Engineer: How does a small binder grip a patch of greasy side chains edged with charged ones? That is the problem at this site on an HD domain-containing protein from Bacteroides.

The target sequence: MVMQELASLDIEAIKQFALKDWELGETHGLPHWQRVERNGIILATSEVNITVVRLFAYLHDKCRIDNGYDVEHGKRAAIMINGIRHTLLKELTDNELELLSKACELHTTTLRTGNSTIDTCFDADRLDLERVGIIPYPNKMATVKGEYYAKNLGEFYDLAALITME

The starting 75-residue minibinder: QEKALFDFFSEELIEYLAKKLLKFRRSVSSSSSSSGQSGSSSSRRTREIFAKVLSKMNDKQKKFFEKALKALKPV

Analyst: All structures and binding changes here come from computation, not experiment. The binder's first helix lies against the target's Ile41, Ile42, Leu159, Leu162, Ile163 and Met165. Its second helix shares part of that patch and forms salt bridges to the target's Glu155 and Asp158. Each variant is compared with the reference, the best design so far.

Engineer: Will Lys52Arg let the binder engage the target more strongly?

Analyst: No, about as strongly, by prediction. Either side chain reaches from the second helix to form a salt bridge with the target's Asp158, so the positive charge seems to matter more than its shape.

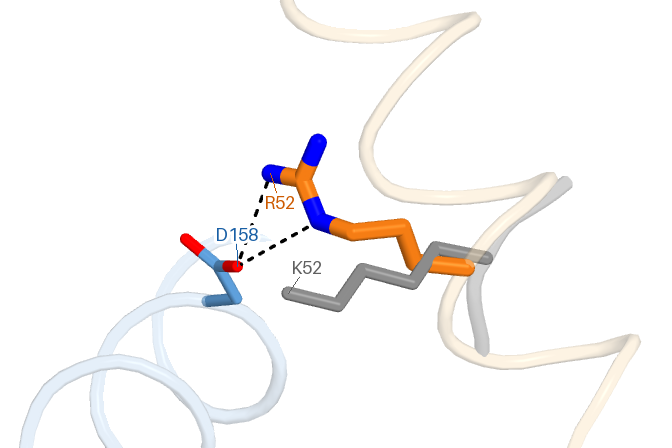
Lys52Arg beside Asp158, with the old side chain gray, the new one orange and target residues blue. Dashes in these pictures mark polar contacts in a single prediction; a bond that most other predictions lack is treated as absent in the text.

Engineer: With Ser10Met+Lys20Tyr+Phe24Trp, would the complex be more or less stable?

Analyst: Far less stable, the model suggests, with no reliable pose. Ser10 only grazes the target, but Lys20 hydrogen-bonds to the backbone of the target's Ile163 and Met165, and Phe24 rests on that methionine. Larger rings may crowd this spot, though no substitution can be singled out.

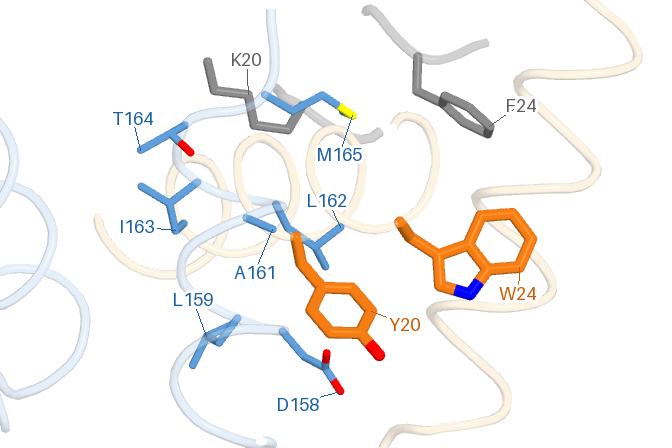
Lys20Tyr and Phe24Trp laid onto the reference pose, near the target's Leu162, Ile163 and Met165.

Engineer: Weaker or stronger: the binder with Leu13Phe?

Analyst: Weaker, as predicted. In the first helix, Leu13 sits against the target's Ile42 and Ile163. Phenylalanine keeps Ile42 but trades Ile163 for Ile41 and Leu159, while the binder's Lys20 stops packing against the target's Met165. The rigid ring probably fits this greasy spot less well than leucine.

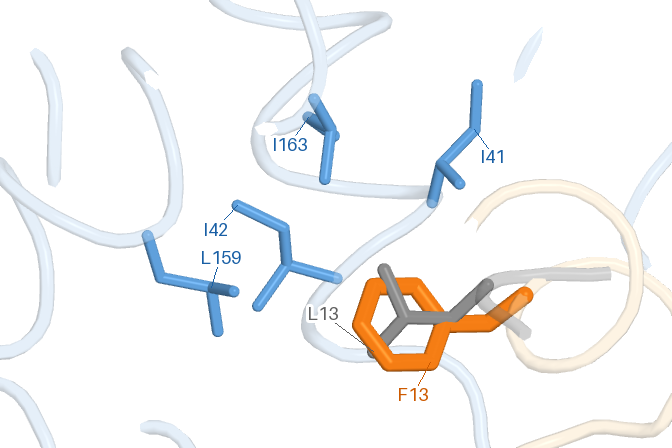
Leu13Phe among the target's Ile41, Ile42, Leu159 and Ile163.

Engineer: Which way does Lys23Ala shift affinity?

Analyst: Neither way; predicted affinity is about unchanged. Lys23, further along the first helix, leans on the target's Glu166, which alanine scarcely reaches. That contact appears dispensable.

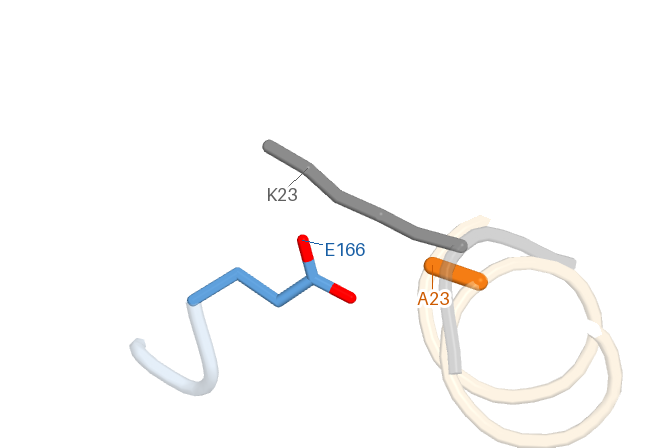
Lys23Ala beside the target's Glu166.

Engineer: Does Leu5Phe+Ile49Gln+Phe50Leu leave binding better or worse?

Analyst: Much worse in the prediction, which finds no dependable pose. Leu5, in the binder's opening loop, has no lasting contact. In the second helix, Ile49 covers the target's Asp158 and Leu162, and Phe50 covers Leu162 and Met165. Making one polar and the other smaller plausibly weakens that cover.

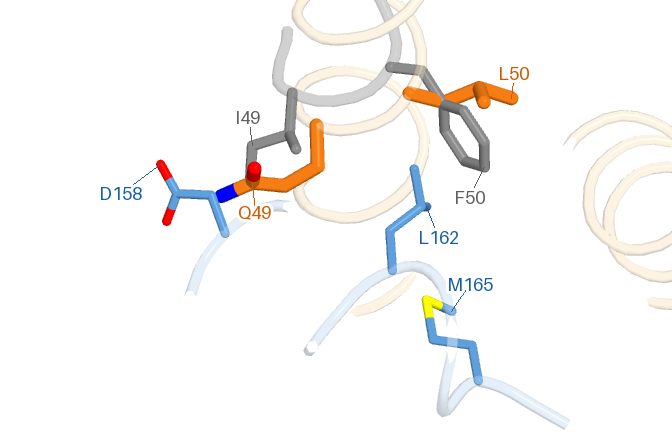
Ile49Gln and Phe50Leu with the target's Asp158, Leu162 and Met165.

Engineer: Evaluate Lys23Tyr against the reference.

Analyst: It is expected to match it. Tyrosine keeps the contact with the target's Glu166, hydrogen-bonds to its backbone and also reaches Met165. As with alanine, changing the contacts here makes little difference.

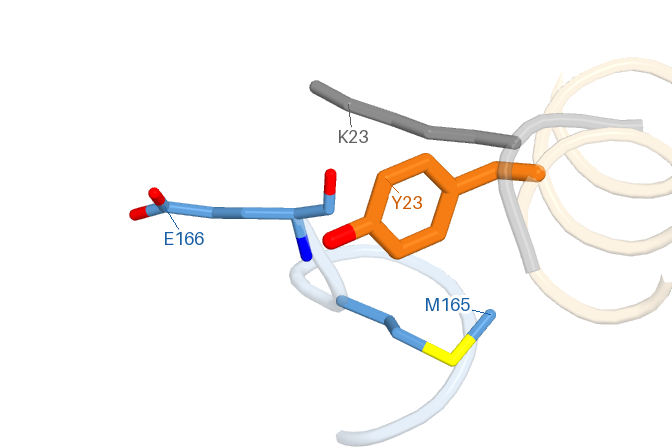
Lys23Tyr against the target's Met165 and Glu166.

Engineer: Will Glu12Ile+Ile49Asn+Lys52Glu tighten the binder's hold?

Analyst: No, the predicted hold is far weaker, and the pose is uncertain. Glu12 can no longer form its salt bridge with the target's Arg54, position 49 turns polar, and an acid replaces the partner of the target's Asp158. Repulsion there is plausible, but the causes cannot be separated.

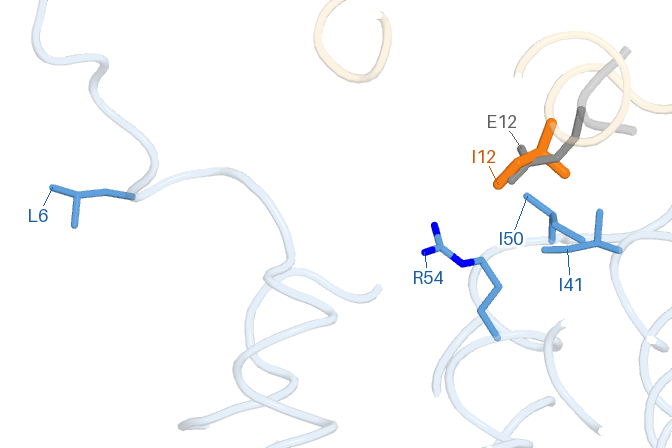
Glu12Ile near the target's Ile41, Ile50 and Arg54.

Engineer: Would Phe8Leu+Glu12Arg+Ser27Lys make the complex more or less stable?

Analyst: More stable, as modelled, so this becomes the reference. In the opening loop, Leu8 retains the backbone hydrogen bond to the target's Lys145, but packs against Tyr148 and Tyr149 instead of that lysine. Arg12 still touches the target's Ile50 while giving up the bridge to Arg54, which is evidently not essential. Unlike serine, Lys27 reaches the target, hydrogen-bonding to the backbone of Glu166. The binder's Val53 also gains contact with the target's Asp158. The credit belongs to the three substitutions together.

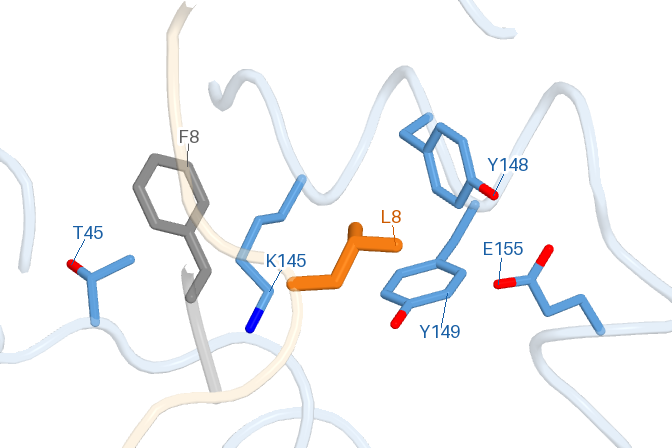
Phe8Leu near the target's Lys145, Tyr148 and Tyr149.

Engineer: Weaker or stronger with Lys20Leu+Lys27Tyr+Ile49Ala?

Analyst: Much weaker, by prediction. Leu20 touches the target's Ile163 and Glu166 but cannot make lysine's side-chain hydrogen bonds. Tyr27 loses its hold on the target, and Ala49 retains only the target's Leu162. The binder's Leu17, Lys23 and Val53 shed contacts too, suggesting that both helices loosen.

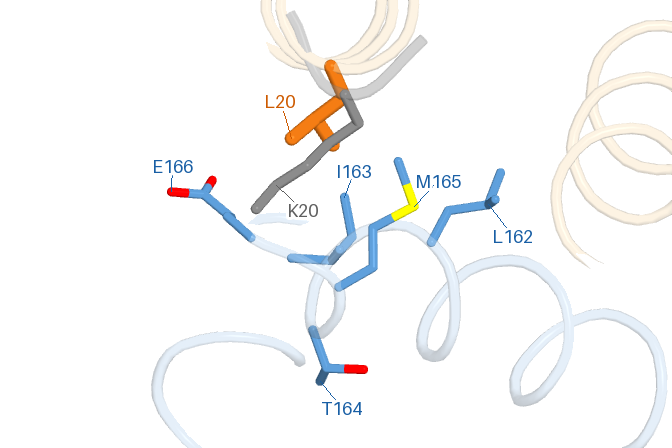
Lys20Leu near the target's Ile163, Met165 and Glu166.

Engineer: Predict how Phe6Leu+Phe9Tyr+Leu13Gln shifts affinity.

Analyst: Sharply downward, in the model, with no trustworthy pose. In the reference loop, Phe6 lies on the target's Val144 and Tyr148, and Phe9 brushes Leu159. Shrinking the first and adding a hydroxyl to the second may hurt, as may placing glutamine between the target's Ile42 and Ile163.

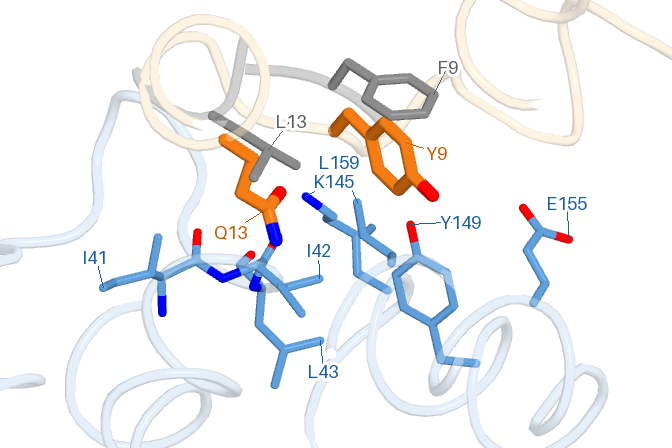
Leu13Gln and Phe9Tyr laid onto the reference pose, near the target's Ile41, Ile42 and Leu159.

Engineer: Is binding better or worse with Leu5Lys+Leu13Lys+Ile49Glu?

Analyst: Far worse, as computed, and no pose is convincing. Position 5 has no steady contact to lose, but the other two put charges against greasy surface, where shedding water is costly. Glu49 would also face the target's acidic Asp158.

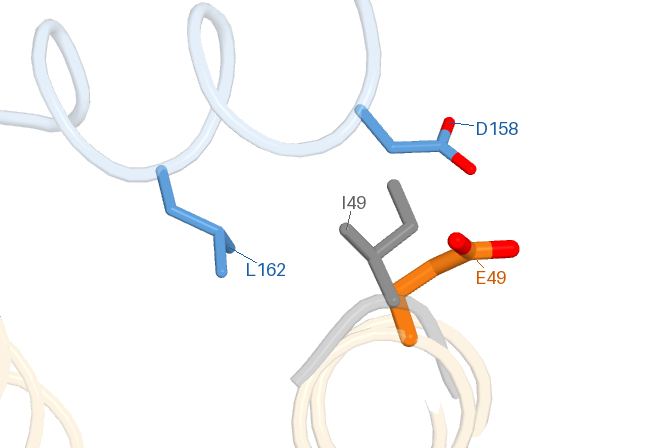
Ile49Glu laid onto the reference pose, beside the target's Asp158 and Leu162.

Engineer: How does Glu2Leu compare with the reference?

Analyst: It is predicted to match it. Neither residue makes lasting contact from this end of the opening loop, so the added greasy surface has no partner.

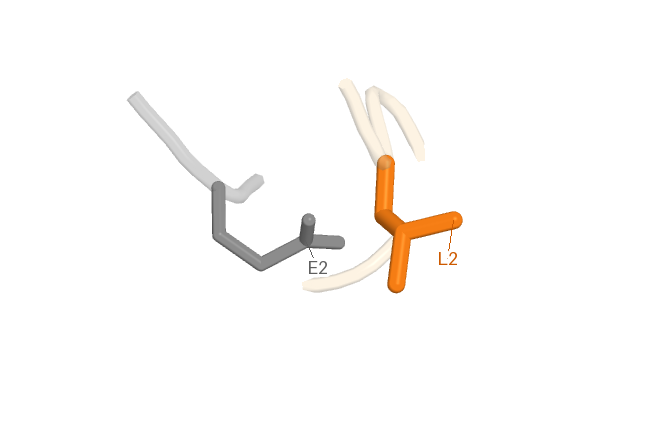
Glu2Leu with the old binder laid onto the new pose, and no target residue close enough to draw.

Engineer: Will Leu13Arg+Tyr16Trp+Leu17Asn engage the target more strongly?

Analyst: No, far less strongly in the model, which cannot place the binder with confidence. All three original residues meet the target's Ile163, and Leu17 also covers Leu159 and Leu162. A charge, a larger ring and an amide together probably spoil this hydrophobic face.

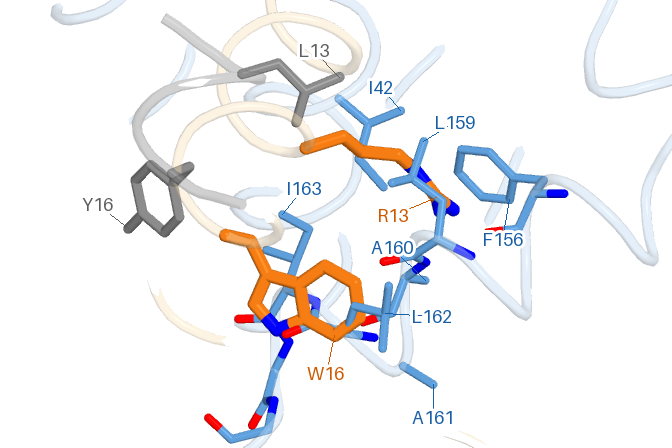
Leu13Arg and Tyr16Trp laid onto the reference pose, near the target's Ile42, Leu159 and Ile163.

Engineer: More or less stable with Tyr16Phe+Lys20His+Phe50Trp?

Analyst: About equally stable, by prediction. Phe16 keeps the target's Ile41 and Ile163 and adds Met165. His20 stays on Ile163 but hydrogen-bonds to the backbone of the target's Thr164, while Trp50 keeps Leu162 and releases Met165. The binder's Leu17, Lys23 and Phe24 each lose a contact. Gains may offset losses, with position 20 still gripping backbone.

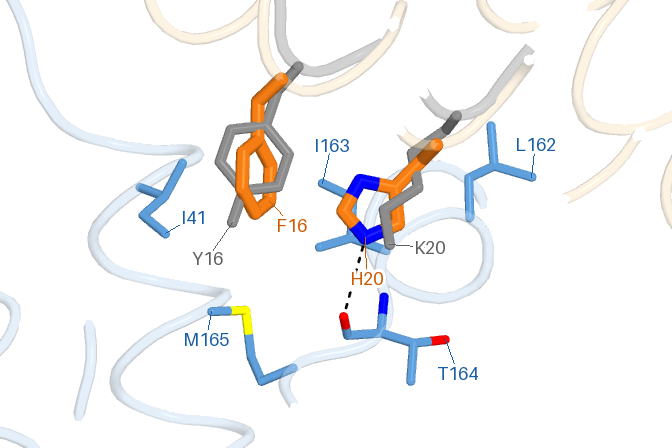
Lys20His and Tyr16Phe near the target's Ile41, Ile163, Thr164 and Met165.

Engineer: Weaker or stronger with Leu8Lys?

Analyst: Neither, as modelled. Lysine keeps the backbone bond to the target's Lys145, packs against and hydrogen-bonds to Tyr148, and leaves Tyr149. It forms a salt bridge with the target's Glu155, but the binder's Lys56 loses its own, so one bridge seems merely to replace another.

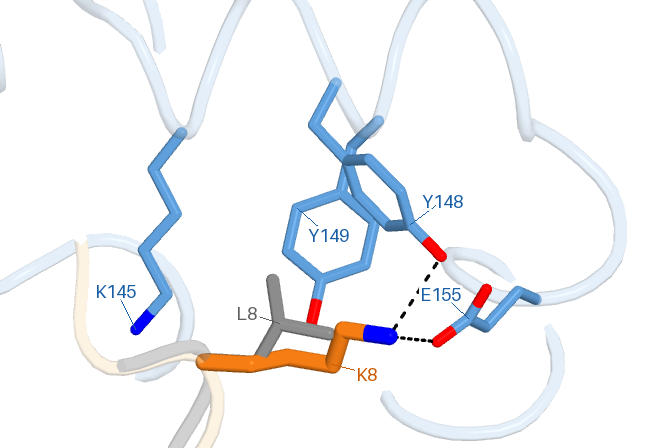
Leu8Lys among the target's Lys145, Tyr148, Tyr149 and Glu155.

Engineer: In which direction does Tyr16Ile move affinity?

Analyst: Upward, by prediction, making this the new reference. Isoleucine keeps the target's Ile163 and gives up Ile41, and the binder's Lys20 loses its hydrogen bond to the Ile163 backbone. However, the binder's Phe9 and Leu13 now pack against the target's Leu159. The smaller side chain may let its neighbours settle closer.

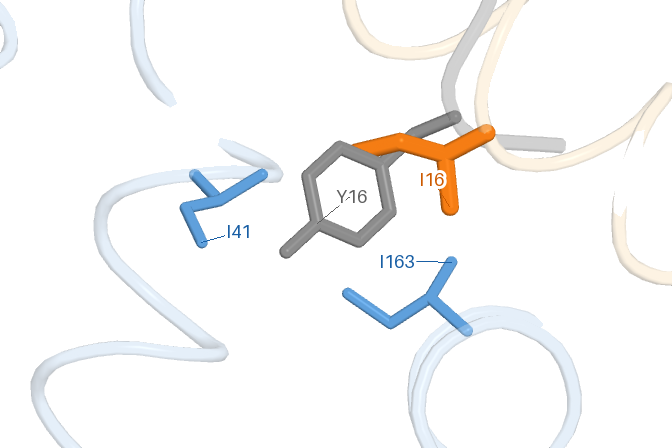
Tyr16Ile beside the target's Ile41 and Ile163.

Engineer: Which design is best overall?

Analyst: The one carrying Phe8Leu+Glu12Arg+Ser27Lys+Tyr16Ile. It is predicted to bind far better than the start, and its modelled interface is confident.

Its sequence: QEKALFDLFSERLIEILAKKLLKFRRKVSSSSSSSGQSGSSSSRRTREIFAKVLSKMNDKQKKFFEKALKALKPV

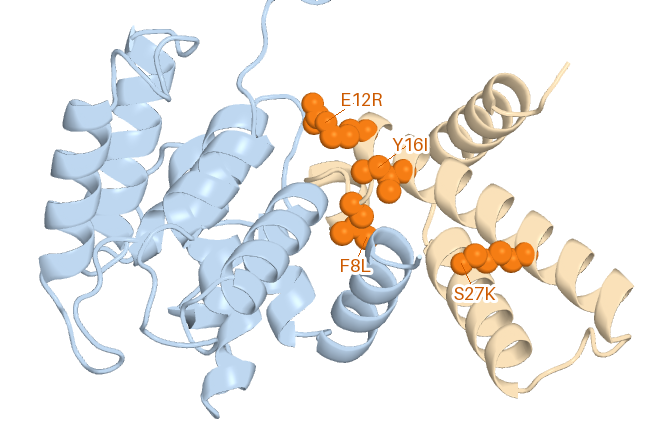
The final complex, with the target pale blue, the binder pale orange and side chains that differ from the start as orange spheres.

Engineer: What does this target want from a binder?

Analyst: The predictions favor hydrophobic cover for the target's Ile42, Leu159, Leu162, Ile163 and Met165. The binder supplies it with aliphatic Leu13, Ile16, Leu17, Ile49 and Val53 and aromatic Phe9 and Phe50, while its Phe6 and Leu8 meet the target's Tyr148. Only at 13 and 16 do single substitutions show an aliphatic chain beating a ring.

At the rim, the favored design has hydrogen-bond donors at binder positions 20 and 27 for the target's terminal backbone, and positive charges at 52 and 56 for its Asp158 and Glu155. Binder positions 2 and 23 look tolerant, and 8 accepts leucine or lysine. Avoid polar or charged residues at 13, 17 and 49, and acids facing the target's Asp158, though those warnings rest on combined substitutions.